The starting design is a nanobody, and its target is the sugar-non-specific nuclease inhibitor NuiA-like protein from Adhaeribacter. All structures and binding outcomes here are predictions, with no measured affinities behind them.

Target sequence: MAEVNAPAVDIFMKNLQERCEGLFYLSESEYPLEPIILEVSDTAAVTNADVLKLAGQPEDAPVEVVDLPYFLRNQTADVPDPDEFIQTMVQRFRDLQAFLLAQLQEVKVYRIGRREIQVYALGKLNQSQLAGFKTTSVET

Starting nanobody: EVQLVESGGGLVQAGGSLRLSCAASGSISGIAIMGWYRQAPGKQRVVVASILNRGRTRYSNSVKGRFTISRDNAKNTVYLQMNSLKPEDTAVYYCWLLDVEAQGYWGQGTQVTVSS

A model of the two together, with the target as the first chain:
Amino acid sequence: MAEVNAPAVDIFMKNLQERCEGLFYLSESEYPLEPIILEVSDTAAVTNADVLKLAGQPEDAPVEVVDLPYFLRNQTADVPDPDEFIQTMVQRFRDLQAFLLAQLQEVKVYRIGRREIQVYALGKLNQSQLAGFKTTSVET
Amino acid sequence: EVQLVESGGGLVQAGGSLRLSCAASGSISGIAIMGWYRQAPGKQRVVVASILNRGRTRYSNSVKGRFTISRDNAKNTVYLQMNSLKPEDTAVYYCWLLDVEAQGYWGQGTQVTVSS
């Protein structure tokens, strides 16, 4: 049984790459958003441990899970009288958020570790793939 | 709670320089954006310069090349070096910041007056 439509996945990932291009997550540092896709046996059964393993993180790394709007709240916030760069950055994050929530199911943001937090924003693309983006948030 | 304290304003002759400082104090979770804004009499408050975390800067066209924004992350302080001041730079200057929790904060403002 075919669980994945490769042309539809390729189109989704190309669109995601274009939306992430040149974006950075603004924390105590600035790290790029990198589009990702992860293979799993069943997206309905994914655990935090599965995400840690796929991310190459220690099994005992601390994990906090938040929703996407909460994670992006400081990227999508209003800035008074923004210049063109800031206005574009905020709008692009708003558009990316809307895209992910519309195209993926059950989007979760996995925040892994402390200080240099490895971030995996992932939703269900189909029964065997999670997709979204990764970045790093520095929080000291 | 977060408090912003501006300093460095005053009266200066055209062509002169001033350096504004804005120190952030209180429970700050991290700073995403800091900026300087100004409000001339009878006008709206507008952005002058902003600095993102790790030092990326932006300037309004009216001050580009004359003003320099910088920050000292260890002190949670932002600076505005204002050179070649003109009478049109006369305004109340406000510090603003956005933290990583999406909370925005304004300072009380400092008066800059540039005499001809």

Residues are numbered sequentially along each chain, not by an antibody scheme. The binder's CDR1 and CDR2 cover target residues L26 to E30, and its R58 reaches target D83 and F85. CDR3 lies against target R73, N74 and A77. Binder Y37, V47, W96 and W106 gather around the target loop from V79 to D81.

## Step 1: two charged residues

R54->E with E101->T may render the binder far less potent at binding the target. Binder R54 originally packs on target S29 and E30, while binder E101 forms a salt bridge with target R73. The variant has no reliable pose. An acid beside E30 and a lost salt bridge are both plausible causes.

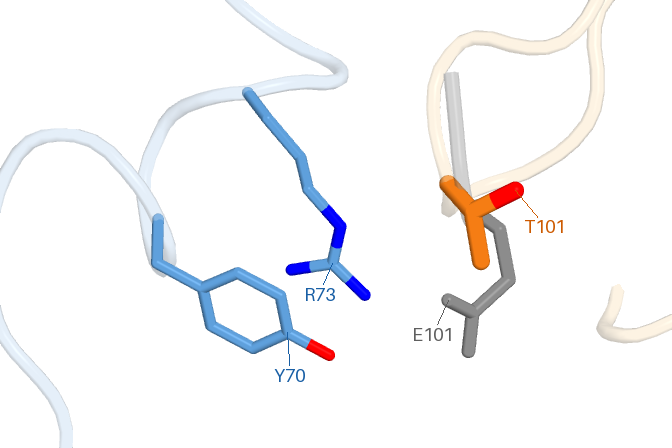
E101->T, overlaid on the earlier pose near target Y70 and R73, with the old side chain gray, the new one orange and target residues blue. These views use one predicted model apiece and draw its polar contacts as dashes; the text goes by what most predictions agree on, which may be fewer bonds.

## Step 2: two leucines

If L52->A and L98->Y are made, the binder is predicted to bind much worse. The leucines rest on target L26 and A77 respectively, and without them the model cannot place the binder with confidence. Alanine may leave a gap, or tyrosine may crowd A77.

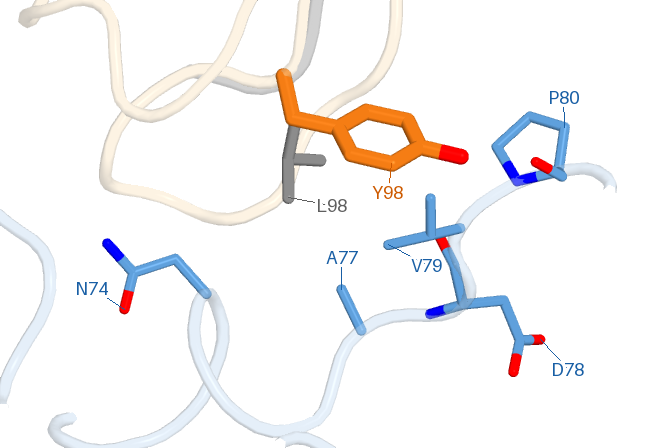
L98->Y, overlaid on the earlier pose near target N74, A77 and P80.

## Step 3: position 50

The binder is changed by S50->Y, with no net effect expected on binding. Serine only grazes target D83 and I86. Tyrosine packs on both and on target V79, and hydrogen-bonds to the backbone of target P80 and D81. The added contacts bring no evident gain, so serine stays.

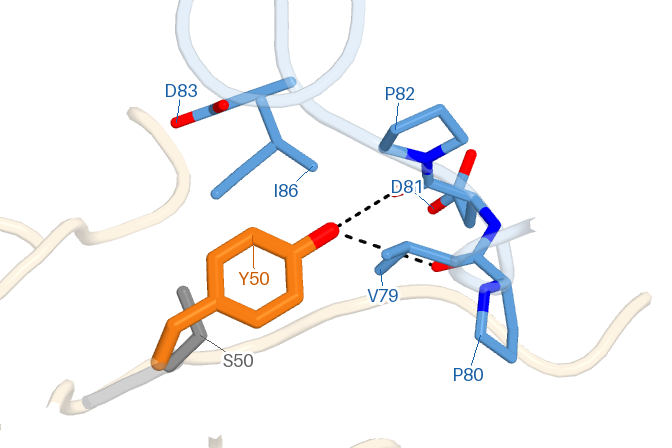
S50->Y among target V79, P80, D81, D83 and I86.

## Step 4: CDR3 side chains

When W96->D and V100->I are introduced, predicted binding is greatly weakened. Binder W96 covers target V79 and P80, and binder V100 touches target S27 and makes a backbone hydrogen bond to target N74. No dependable pose remains. Putting a charge against a nonpolar patch seems the harsher change, though neither swap is tested alone.

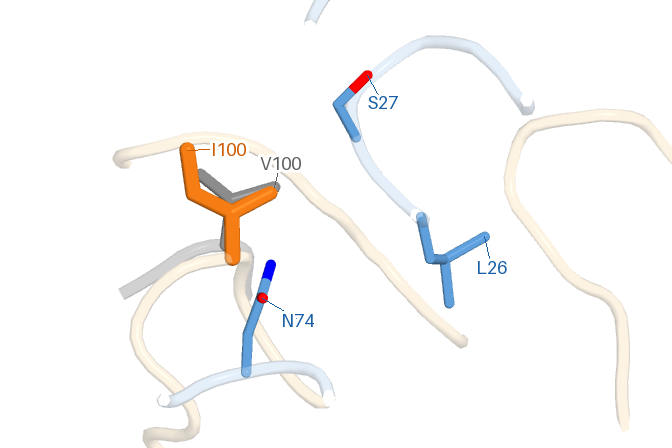
V100->I, overlaid on the earlier pose near target L26, S27 and N74.

## Step 5: positions 52 and 58

L52->K with R58->I may leave the binder much less potent. The leucine sits on target L26 and the arginine on target D83 and F85, but the variant's placement is uncertain. Lysine could bring a charge into nonpolar surroundings, while isoleucine lacks arginine's reach and charge.

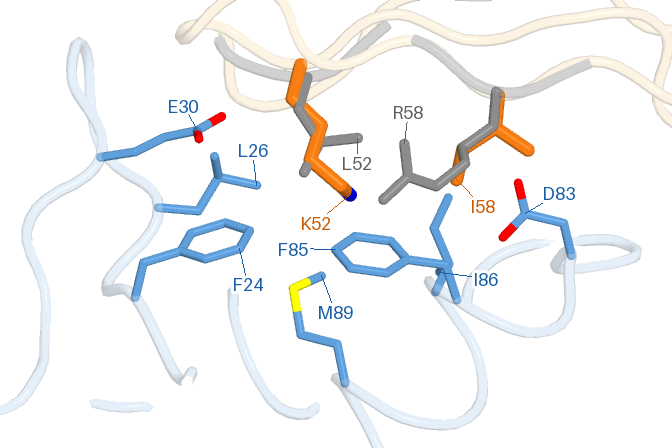
R58->I and L52->K, overlaid on the earlier pose near target L26, E30, D83 and F85.

## Step 6: position 32

If A32->I is made, the binder should bind far better, according to the model. Alanine packs only on target L26, whereas isoleucine also reaches target S27 and N74. The larger branched side chain probably fills space between these two stretches of the target. This becomes the best design so far.

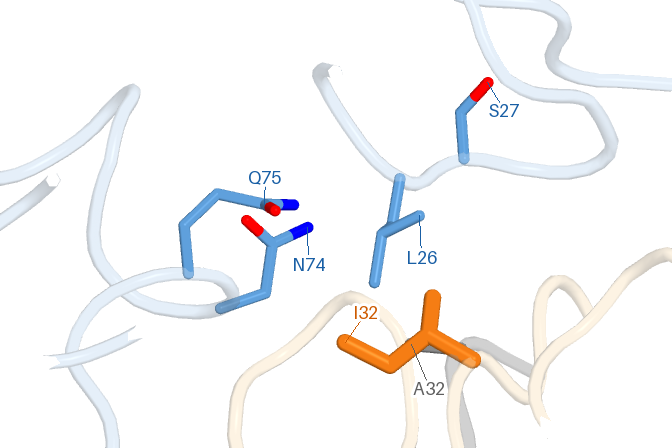
A32->I beside target L26, S27, N74 and Q75.

## Step 7: tyrosine in the new background

The I32 design is changed by S50->Y, and no net effect on binding is predicted. Where serine brushes target D83 and I86, tyrosine packs on both and hydrogen-bonds to D83. Binder R58 gains a salt bridge to D83 and binder V100 meets target S27, but binder L52 leaves target F85. These shifts may cancel, and the swap is dropped.

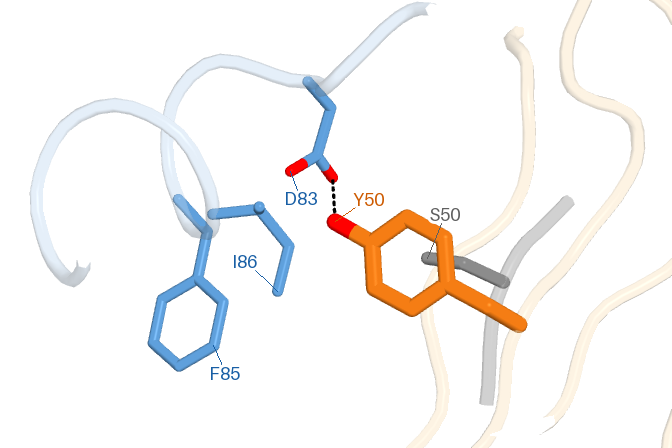
S50->Y beside target D83, F85 and I86.

## Step 8: positions 53 and 57

When N53->V and T57->A are introduced into the best design so far, computed binding is improved. Asparagine packs on target E28 and hydrogen-bonds to the backbone of target S27 and E28. Valine gives up those bonds but lies along target E28, S29 and E30. Binder R54 gains a backbone hydrogen bond to E30, and binder V100 packs on S27.

Position 57 has no steady target contact before or after, so valine is the likelier contributor, though it is not isolated. Both swaps are carried forward.

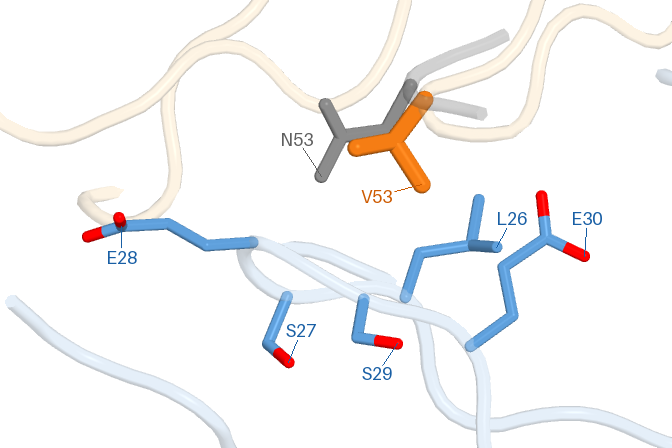
N53->V along target S27, E28, S29 and E30.

## Step 9: alanine at 32

I32->A may render the binder far less potent than the best design so far. Firm packing on target L26, S27 and N74 fades to glancing contact, and binder I33 settling onto L26 does not compensate. This supports the idea that position 32 needs bulk, and isoleucine stays.

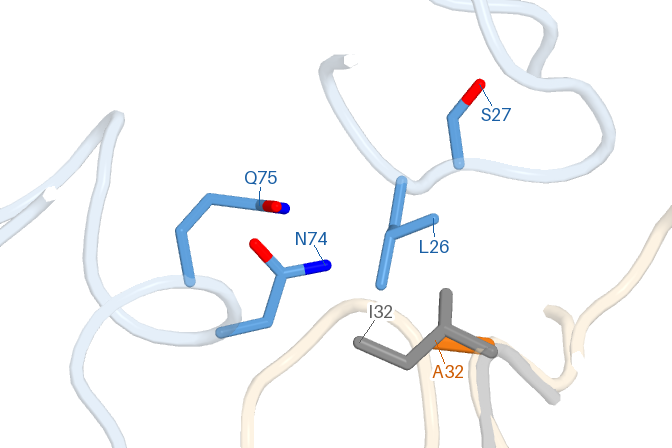
I32->A beside target L26, S27 and N74.

## Step 10: position 29

If S29->R is made, the binder is expected to bind about equally well. Its serine has no steady contact, and arginine only skims target E28. The position seems too peripheral for an opposite charge to help, so the swap is not kept.

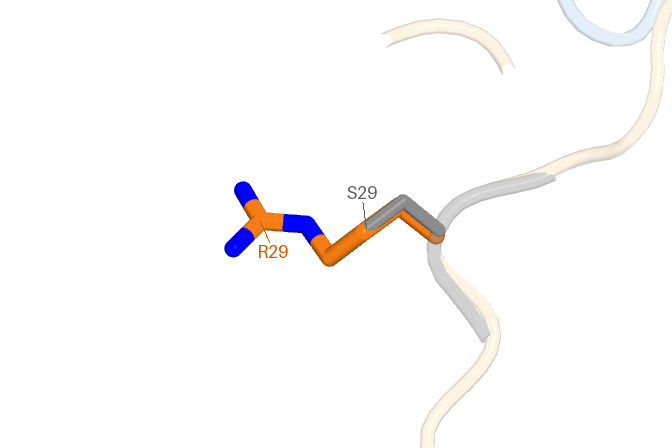
S29->R, with no target residue near enough to draw.

## Step 11: positions 101 and 102

The binder is changed by E101->V and A102->D, and severe impairment is predicted. Valine loses the salt bridge to target R73, while aspartate packs on target R73 and N74 as alanine does, without replacing that bridge. Binder I32 and V100 lose target S27, and binder R54 loses its backbone bond to target E30, although binder R58 pairs with target D83. The disturbance thus extends beyond CDR3, and either swap could be responsible.

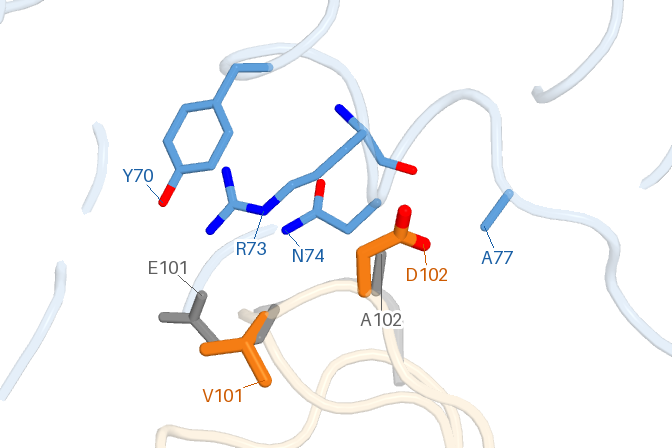
A102->D and E101->V near target Y70, R73, N74 and A77.

## Step 12: positions 50 and 99

When S50->V and D99->T are introduced, modelled binding is improved. Valine turns serine's faint contact with target I86 into nonpolar packing. Position 99 barely reaches target N74 with either residue. Binder R54 now packs on target S29, binder R56 replaces L52 against target F85, and binder R58 forms a salt bridge with target D83. A compact fit against I86 is a plausible explanation, but removing the acid may also matter. The pair joins the best design so far.

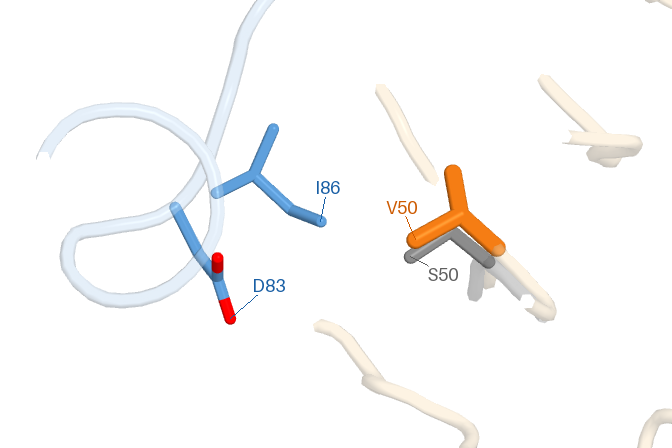
S50->V beside target D83 and I86.

## Step 13: back to 52 and 58

L52->K with R58->L may make the binder much less potent. Binder L52 now only brushes the target, but binder R58 packs on target D83, F85 and I86 and pairs with D83's charge. The variant yields no trustworthy pose. Losing arginine could explain this, but as in step 5, the accompanying lysine prevents a clean attribution.

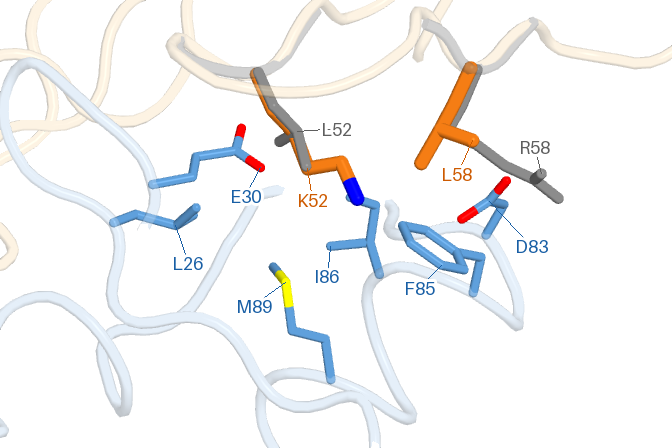
R58->L and L52->K, overlaid on the earlier pose near target L26, D83, F85 and I86.

## Step 14: two valines

If V50->S and V53->R are made, the binder is predicted to bind far worse. Serine gives up the packing on target I86. Arginine packs on target E28 and hydrogen-bonds to its backbone, but loses valine's contacts with target S29 and E30 and forms no salt bridge. Lost packing at either site could account for the decline.

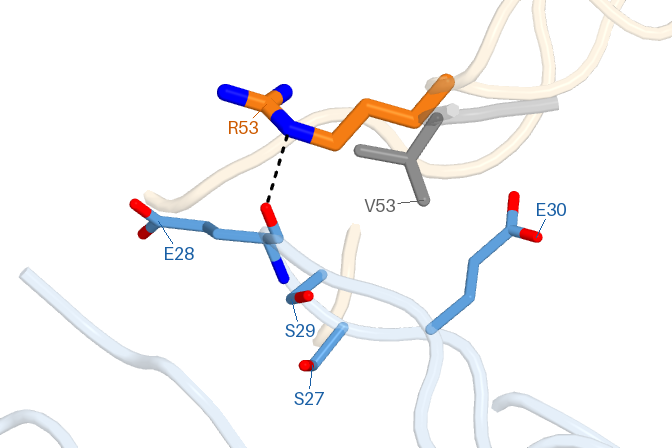
V53->R along target S27, E28, S29 and E30.

## Step 15: position 98

The binder is changed by L98->I, and the computed result is strong impairment. Leucine packs on target A77, while the isoleucine variant finds no convincing pose. The two are equal in size and both nonpolar, so shape may be decisive, although no contacts are available to confirm this.

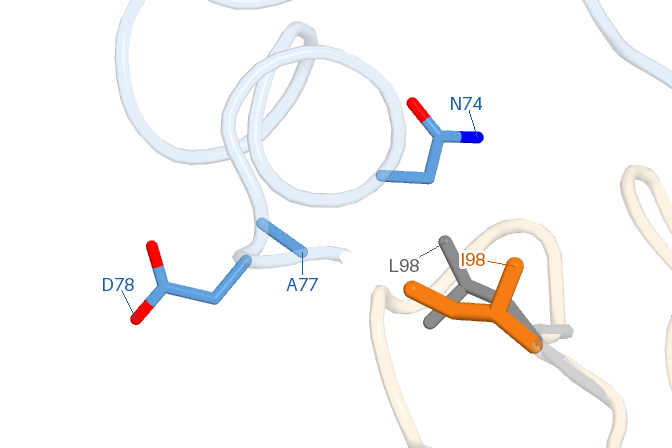
L98->I, overlaid on the earlier pose near target N74, A77 and D78.

## Step 16: CDR1 side chains

When S29->P and I32->A are introduced, predicted binding is sharply weakened. Proline loses serine's marginal contact with target E28. Alanine only grazes target L26 and S27 and no longer reaches target N74, while binder R54 comes off target S29. Step 9 suggests that I32->A is enough to explain the loss, leaving proline's effect unknown.

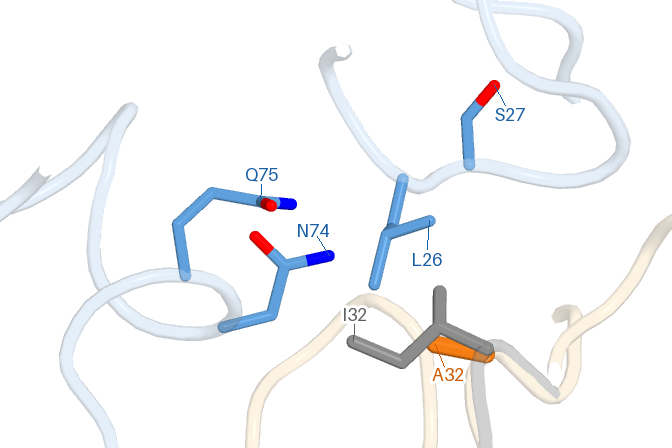
I32->A near target L26, S27, N74 and Q75.

## The resulting design

The best design overall comes from step 12 and carries A32->I, S50->V, N53->V, T57->A and D99->T. Its interface is modelled with confidence, and it is predicted to bind far better than the start.

Final nanobody: EVQLVESGGGLVQAGGSLRLSCAASGSISGIIIMGWYRQAPGKQRVVVAVILVRGRARYSNSVKGRFTISRDNAKNTVYLQMNSLKPEDTAVYYCWLLTVEAQGYWGQGTQVTVSS

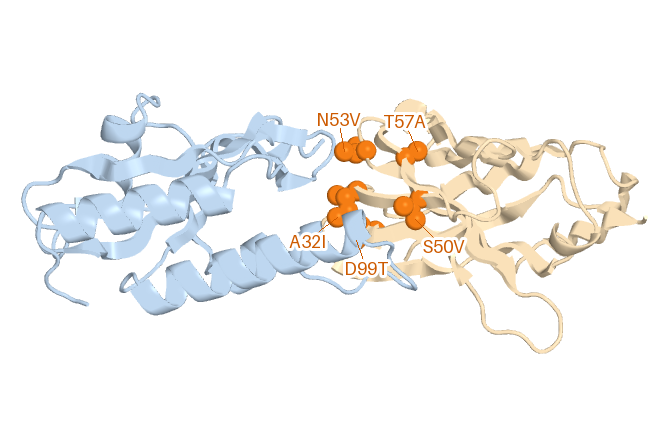
The final complex, with the target pale blue, the binder pale orange and side chains that differ from the start as orange spheres.

The predictions most clearly favor two binder residues: isoleucine at 32, spanning target L26, S27 and N74, and leucine at 98, against target A77. With evidence only from paired swaps, they also favor compact valines at binder 50, on target I86, and at 53, along target E28 to E30.

The modelled interface further rests on binder Y37, W96 and W106 around target P80, binder V47's backbone bond to target D81, and binder V100 and A102 against target N74. Binder R54 by target E30 and R58 by target D83 and F85 suit those acidic surroundings. L52 and E101 are also prudent to retain, since every pair that replaces either fares much worse.

The predictions argue against shrinking binder position 32 to alanine or assuming that isoleucine can stand in for L98. They offer no reward for tyrosine at 50 or arginine at 29, and generally favor close nonpolar fit over added bulk or charge.